Side-chain requirements for a minibinder at an exposed strand of a bacterial ACT domain-containing protein

An exposed β-strand offers backbone hydrogen bonds to almost any partner strand, so selective recognition must come from the surrounding side chains. On this bacterial ACT domain-containing protein, those side chains mix aromatic and aliphatic surface with charges of both signs. A binder has to cover the former without stranding the latter away from water.

Target sequence: MRDLQPTLGSDEFVFVQAENWDEQAVAACREHEGLTLVMPRSACPDGAFPCRRITLGTVTDLAETGVMAWVSARLAEAGIPCNPMAGFCHDHLFVPAEQAERALEVLRQSVAGTTSV

Starting sequence of the 67-residue minibinder: QKYEPEVEILDEKEKDVLWFIEYKGDTAYADFEDGEIVSFLASEGENQKDIGKIAELLYKEYLKEYN

Computed backbone of the complex, before any changes:
Amino acid sequence: MRDLQPTLGSDEFVFVQAENWDEQAVAACREHEGLTLVMPRSACPDGAFPCRRITLGTVTDLAETGVMAWVSARLAEAGIPCNPMAGFCHDHLFVPAEQAERALEVLRQSVAGTTSV
Amino acid sequence: QKYEPEVEILDEKEKDVLWFIEYKGDTAYADFEDGEIVSFLASEGENQKDIGKIAELLYKEYLKEYN
């Protein structure tokens, strides 16, 4: 049985493009165009993709394949956008703020309601 | 004691470092290359704003040996 133990954080975030890092960012990615930051929504209310974070409780197994693909597919089937980020210890999903509770339910029902092979 | 960050070096070569940082129960990884942040991801927690500042300060101190 695969139990992902997803939890939904209470904070809202947005994606912004910046020239410089901001210590309030919870995530950053350097791109050719500049620096993508995931910022608290309160700090950047006009940012893109207002979202909340779902953290998968299962510790990341770098040798295990397909977990993030499976999670993303379940959310895609439900019509829910997902921006996944792999942490060293846990996987994280940024989903639209208005769909976050539904996203959590989808992931929990997929685990609790079926024994997949 | 408990306010000091702990750093695990995942990779390190001159100005390029990949660190896993733990601070007061919160975690982050930080990838700095040639003086700049390349990627960063902090756990959600009470200290998430502090751990980013700590990562930056640690890197600035690290870079002093290359001035």

All structures and effects described here were computed predictions, and binding was never measured.

In the starting model, V38, F40 and A42 of the binder's fourth strand paired with the backbone of target R30, A28 and V26. The binder's helix lay against target W21, E23 and Q24, while its first two strands reached target F88. Each candidate carried one substitution and was compared with the current lead, initially the starting design.

In terms of binding, the L41Y variant was predicted to be impaired. Binder L41, on the fourth strand, had rested against target M85 and H92. The tyrosine variant could not be placed reliably, perhaps because a larger ring bearing a hydroxyl fitted that surface poorly.

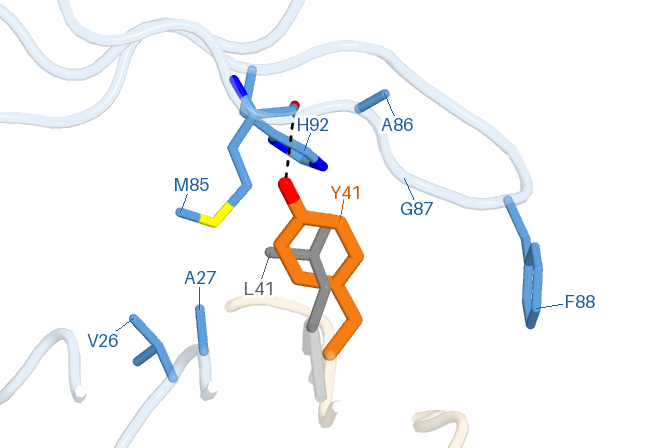
L41Y near target M85, F88 and H92, with the old side chain in gray, the new one in orange and target residues in blue. Throughout, dashed lines are the polar contacts of just the one model drawn; only those that persist from model to model count as bonds in the text.

With I37M on the binder, predicted binding went down relative to the current lead. This fourth-strand isoleucine had contacted target W21 and L35, whereas methionine left the docking uncertain. Both are hydrophobic, so the branched shape and strand preference of isoleucine may have mattered.

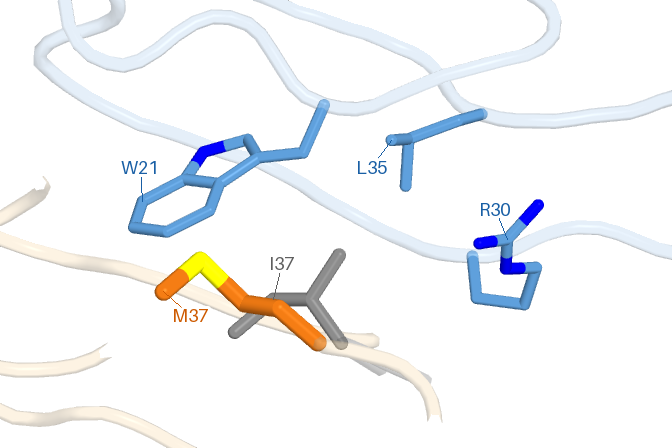
I37M superimposed on the earlier pose, beside target W21, R30 and L35.

When introduced into the binder, L41K impaired modelled binding. No dependable arrangement replaced the leucine's contacts with target M85 and H92. Together with the tyrosine result, this suggested a preference for a medium-sized nonpolar side chain.

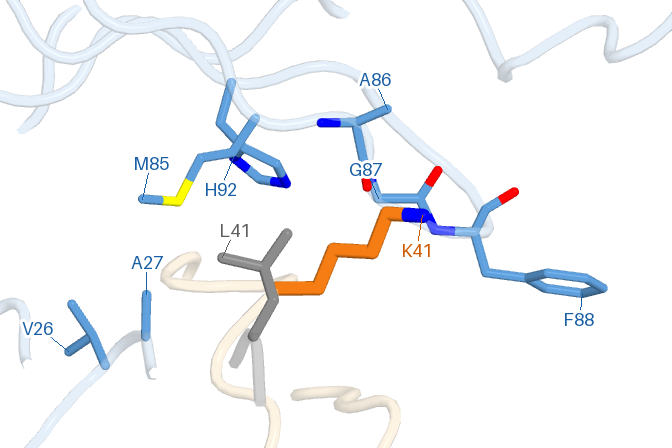
L41K superimposed on the earlier pose, near target M85 and H92.

The expected effect of Q48V was that binding became neither stronger nor weaker. In the binder's helix, Q48 had hydrogen-bonded to target D11 and lain against V26. Valine only grazed V26, but binder F32 gained a contact with target W21, which may have compensated. The substitution was not kept.

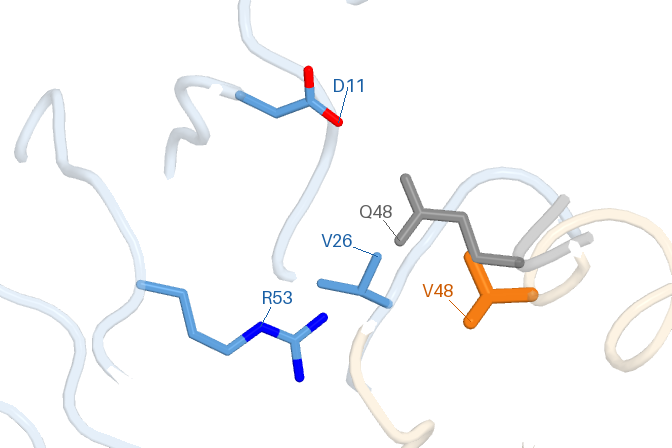
Q48V with target D11, V26 and R53.

Binding of the E44A variant was computed to be impaired. Binder loop residue E44 had touched target G9 while lying near the like charge of D11. Removing that repulsion might have seemed helpful, yet the alanine variant had no well-defined placement, a result the starting contacts did not readily explain.

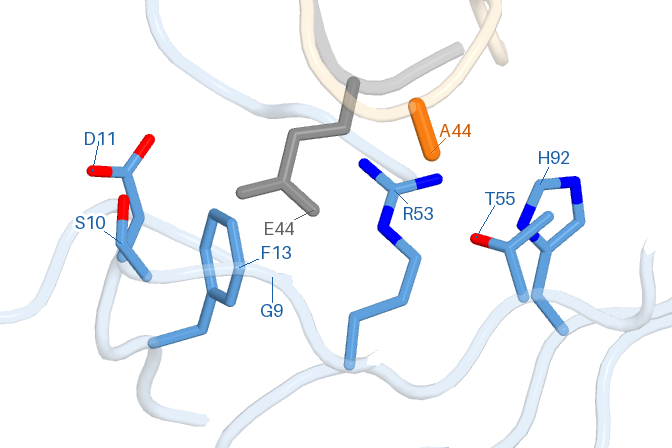
E44A superimposed on the earlier pose, near target G9, D11 and R53.

L10E on the binder brought predicted binding below that of the current lead. The first-strand leucine had leaned on target F88, and the glutamate variant docked unreliably. A carboxylate was probably a poor partner for the nonpolar ring.

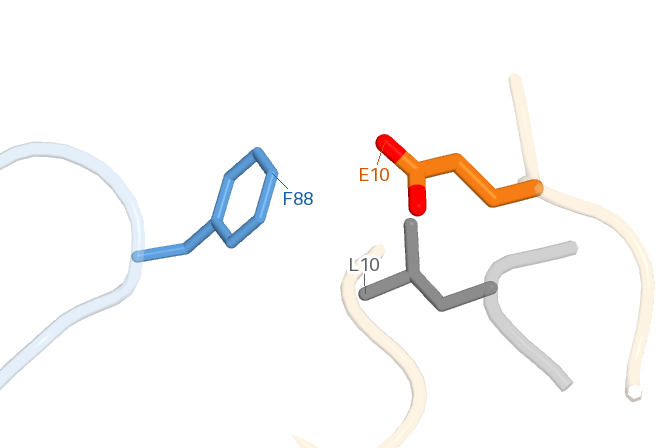
L10E superimposed on the earlier pose, beside target F88.

Introducing K49M greatly improved modelled binding. The helix lysine had lain against target Q24, whereas methionine reached target D11 and P40. A flexible, uncharged chain could plausibly settle against the proline ring without the cost of burying a charge. This candidate became the current lead.

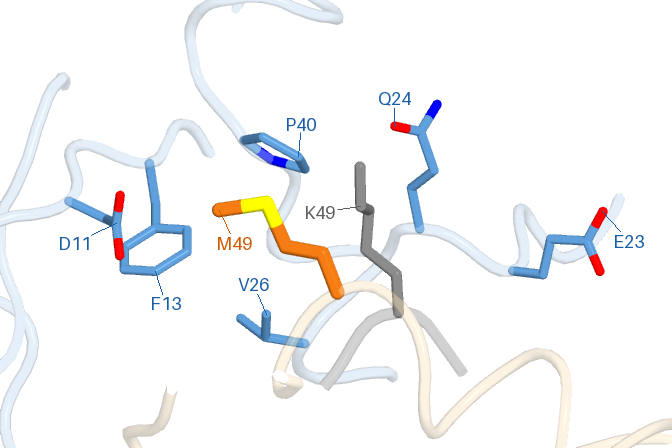
K49M with target D11, Q24 and P40.

The predicted effect of M49E was much weaker binding. Glutamate gave up target D11 and P40 and found no lasting partner, consistent with repulsion from D11. Although binder A55 gained target W21, binder I37 lost its packing with target L35, A42 its packing with V26, and Q48 a hydrogen bond to R53. Methionine was retained.

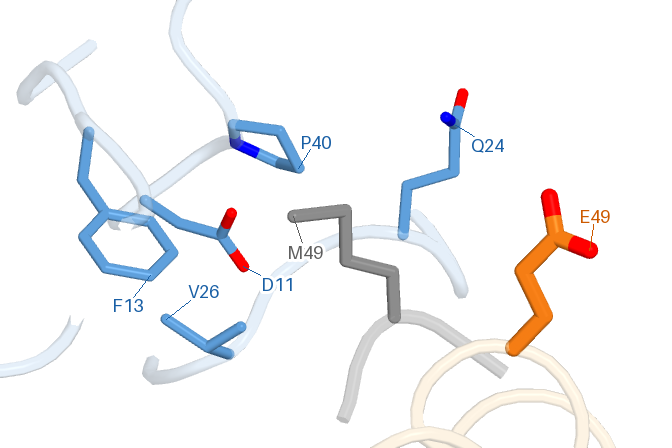
M49E with target D11, Q24 and P40.

For the E56T variant, computed binding was improved. The helix glutamate had contacted target W21 close to the negative charge of target E23. Threonine instead hydrogen-bonded to W21 and rested against E23, so it probably relieved repulsion while adding a polar contact. E56T joined K49M in the current lead.

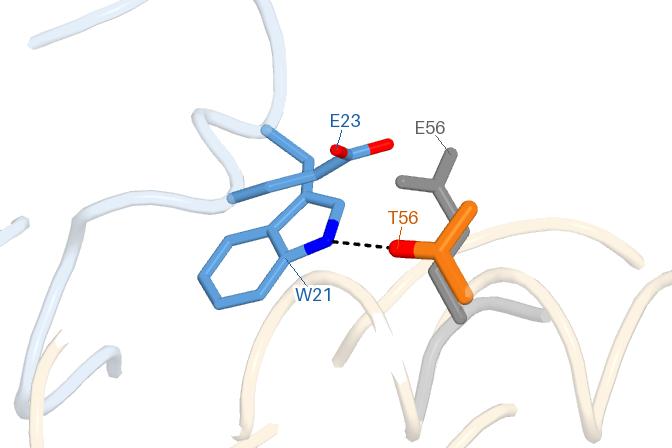
E56T with target W21 and E23.

With E33D on the binder, predicted binding fell far below that of the current lead. E33, on the binder's third strand, had made no persistent target contact, yet shortening it by one methylene left the complex poorly defined. The contacts did not explain this loss.

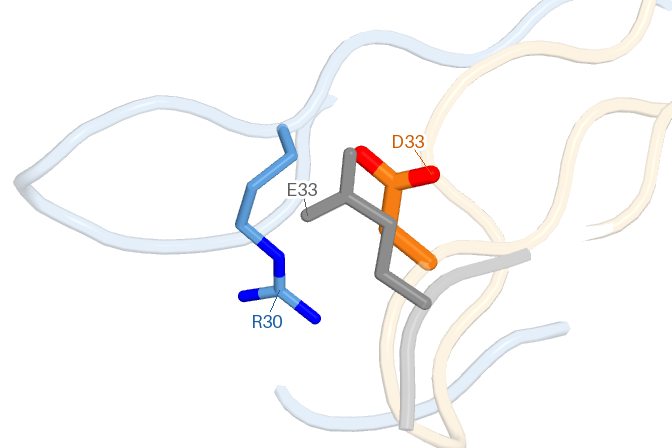
E33D with target R30.

When placed in the current lead, Q48T severely impaired modelled binding. Binder Q48 by now hydrogen-bonded to target D11 and R53 and contacted F13 and V26. Threonine kept only V26, and binder M49 shifted from target D11 and P40 to Q24. A short, branched residue may have been tolerated earlier, as valine was, because Q48 then had less to lose.

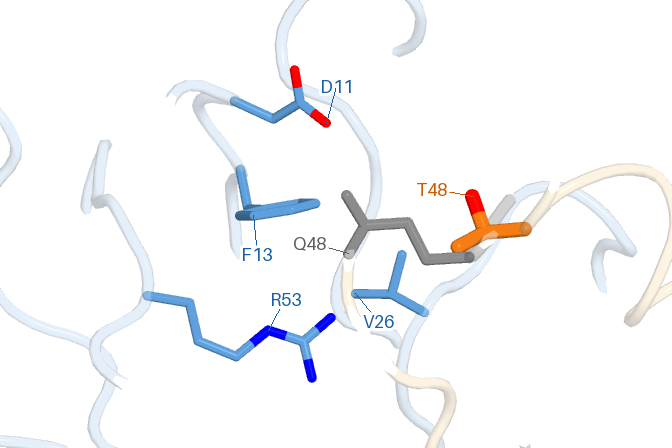
Q48T with target D11, F13, V26 and R53.

The expected effect of S39W was stronger binding. The fourth-strand serine had only brushed target A28, while tryptophan lay against target M85 and F88. Its broad ring presumably covered hydrophobic surface beyond the reach of serine. S39W was carried forward with K49M+E56T.

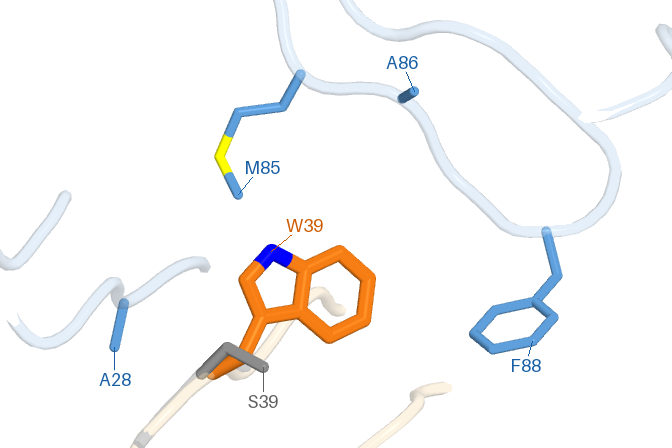
S39W with target A28, M85 and F88.

In terms of binding, the E44K variant was predicted to be greatly impaired. In the current lead, binder E44 formed a salt bridge with target R53 besides touching G9. Lysine made only glancing contact with target V26 and R53, and binder Q48 lost target D11, F13 and R53. New contacts from binder L10 and F20 to target F88, and from F20 to C89, did not compensate. Charge reversal apparently disrupted the polar network around R53.

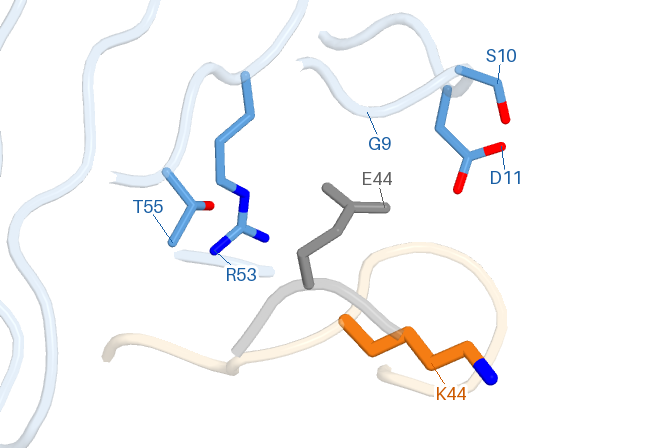
E44K with target G9, D11 and R53.

Y29E on the binder left predicted binding about level with the current lead. The third-strand tyrosine had contacted target F88, and glutamate kept that contact while hydrogen-bonding to the F88 backbone. Binder L10 also gained F88, and binder W39 reached target C29. The cost of desolvating a carboxylate may have offset these additions, and tyrosine was kept.

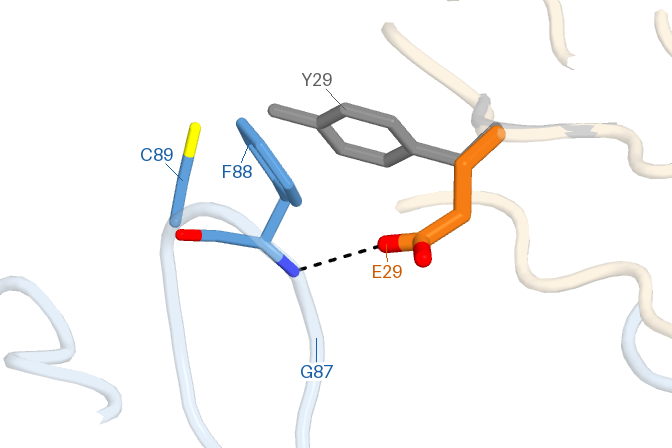
Y29E with target G87, F88 and C89.

Introducing V38E had essentially no effect on modelled binding. Both residues paired with the backbone of target R30 and packed against it, while binder W39 gained target C29 in the variant. No new salt bridge appeared, suggesting that this strand position contributed mainly through its backbone. Valine remained.

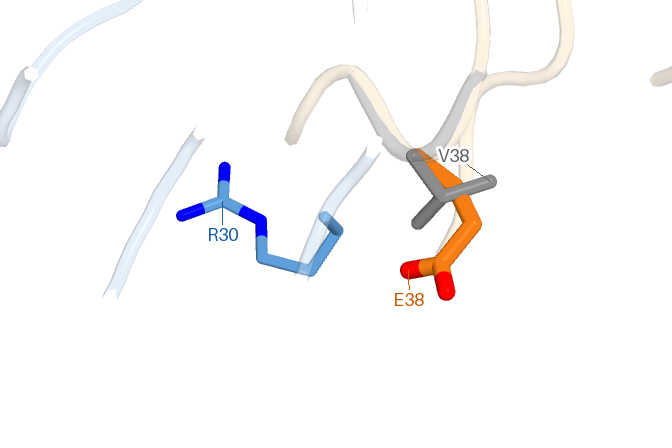
V38E with target R30.

The computed effect of E44R was much weaker binding. Arginine removed the acidic partner of target R53, and the variant could not be positioned with confidence. Alanine, lysine and arginine together suggested that a negative charge here was worth its proximity to target D11.

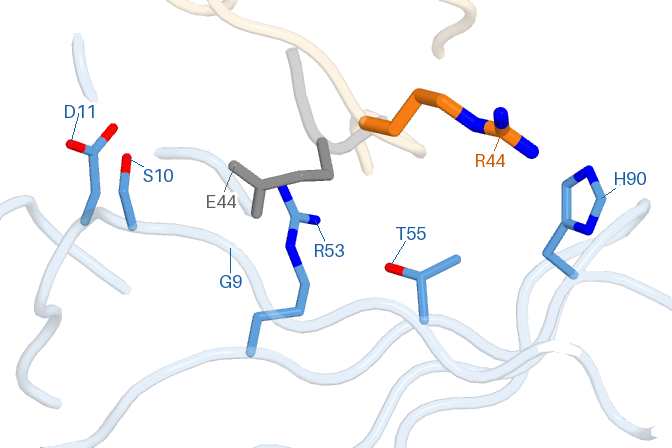
E44R with target G9, D11 and R53.

Binding of the E33I variant was predicted to be severely impaired. Neither residue held a stable contact with the target. Binder L41 lost target M85 and binder W39 gained target C29, but these small shifts left the size of the loss unexplained.

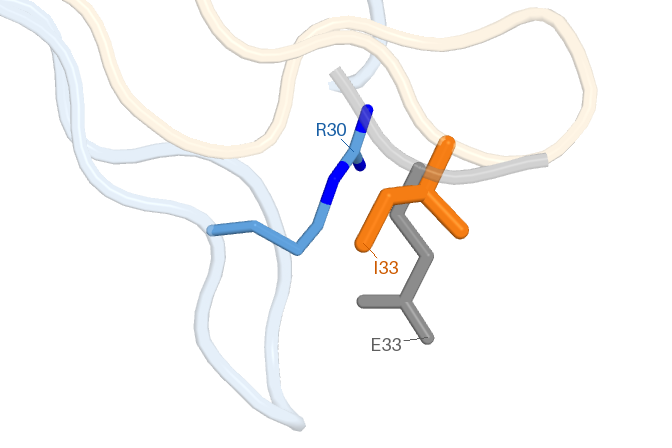
E33I with target R30.

With L41P on the binder, modelled binding dropped far below that of the current lead. The leucine's packing against target M85 and H92 gave way to an uncertain complex. Proline offers less reach, lacks an amide hydrogen and restricts the backbone, so it probably also distorted the pairing strand.

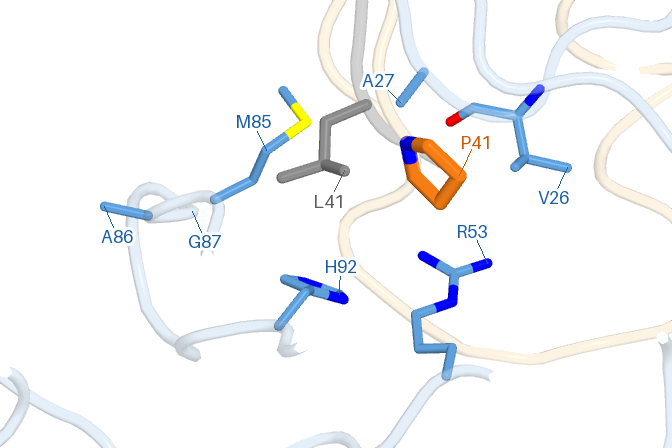
L41P superimposed on the earlier pose, near target V26, M85 and H92.

When introduced into the binder, E36K impaired predicted binding. The fourth-strand glutamate had formed a salt bridge with target R30, whereas lysine merely lay against it. Packing was also lost between binder V38 and target R30, binder F40 and target A25, and binder E44 and target G9. Charge pairing may therefore have helped to seat the strand, and glutamate was retained.

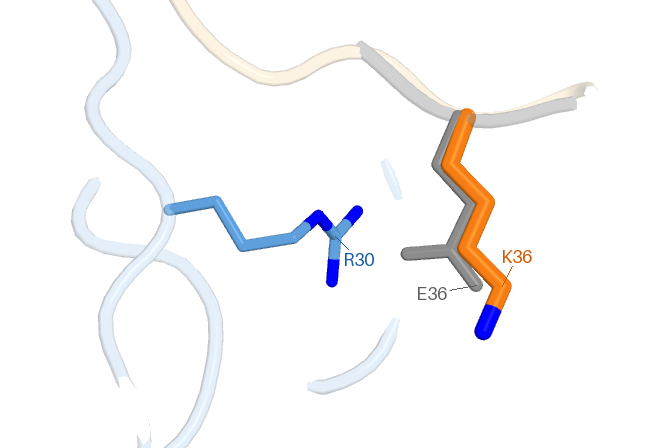
E36K with target R30.

The best design overall was S39W+K49M+E56T, which had a confidently modelled interface and was predicted to bind far better than the starting design.

Final sequence: QKYEPEVEILDEKEKDVLWFIEYKGDTAYADFEDGEIVWFLASEGENQMDIGKIATLLYKEYLKEYN

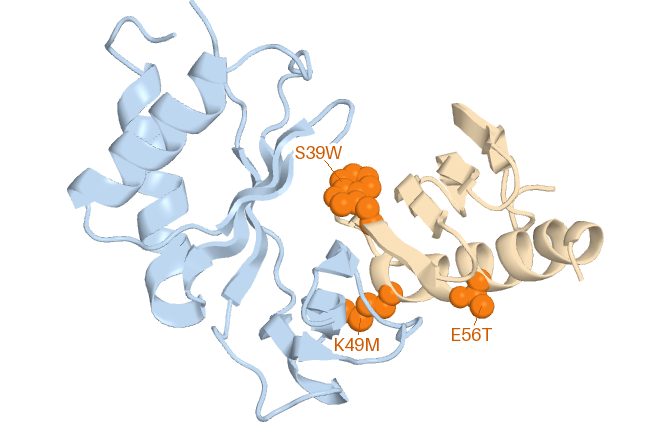
The whole final complex, with the target in pale blue, the binder in pale orange and the side chains of S39W+K49M+E56T as orange spheres.

Taken together, the predictions favored an intact binder strand, paired through V38, F40 and A42 with target R30, A28 and V26. Along it they favored an acid at position 36 for target R30, isoleucine at 37 for W21 and L35, a large aromatic at 39 for M85 and F88, and leucine at 41 for M85 and H92. Binder F40 packed broadly from target W21 to A28 but was never varied. Beyond the strand, they favored an acid at 44 and glutamine at 48 around target R53, a flexible nonpolar chain at 49 against target D11 and P40, and a small neutral hydrogen-bonding residue at 56 beside target W21 and E23.

Binder positions 29 and 38 accepted glutamate without predicted benefit. The models disfavored positive charge at 36 or 44, alanine at 44, negative charge at 49 or 56, methionine at 37, and tyrosine, lysine or proline at 41. They also disfavored glutamate at 10 in the starting design, shortening Q48 once its polar network had formed, and, for reasons the contacts did not reveal, either replacement of binder E33.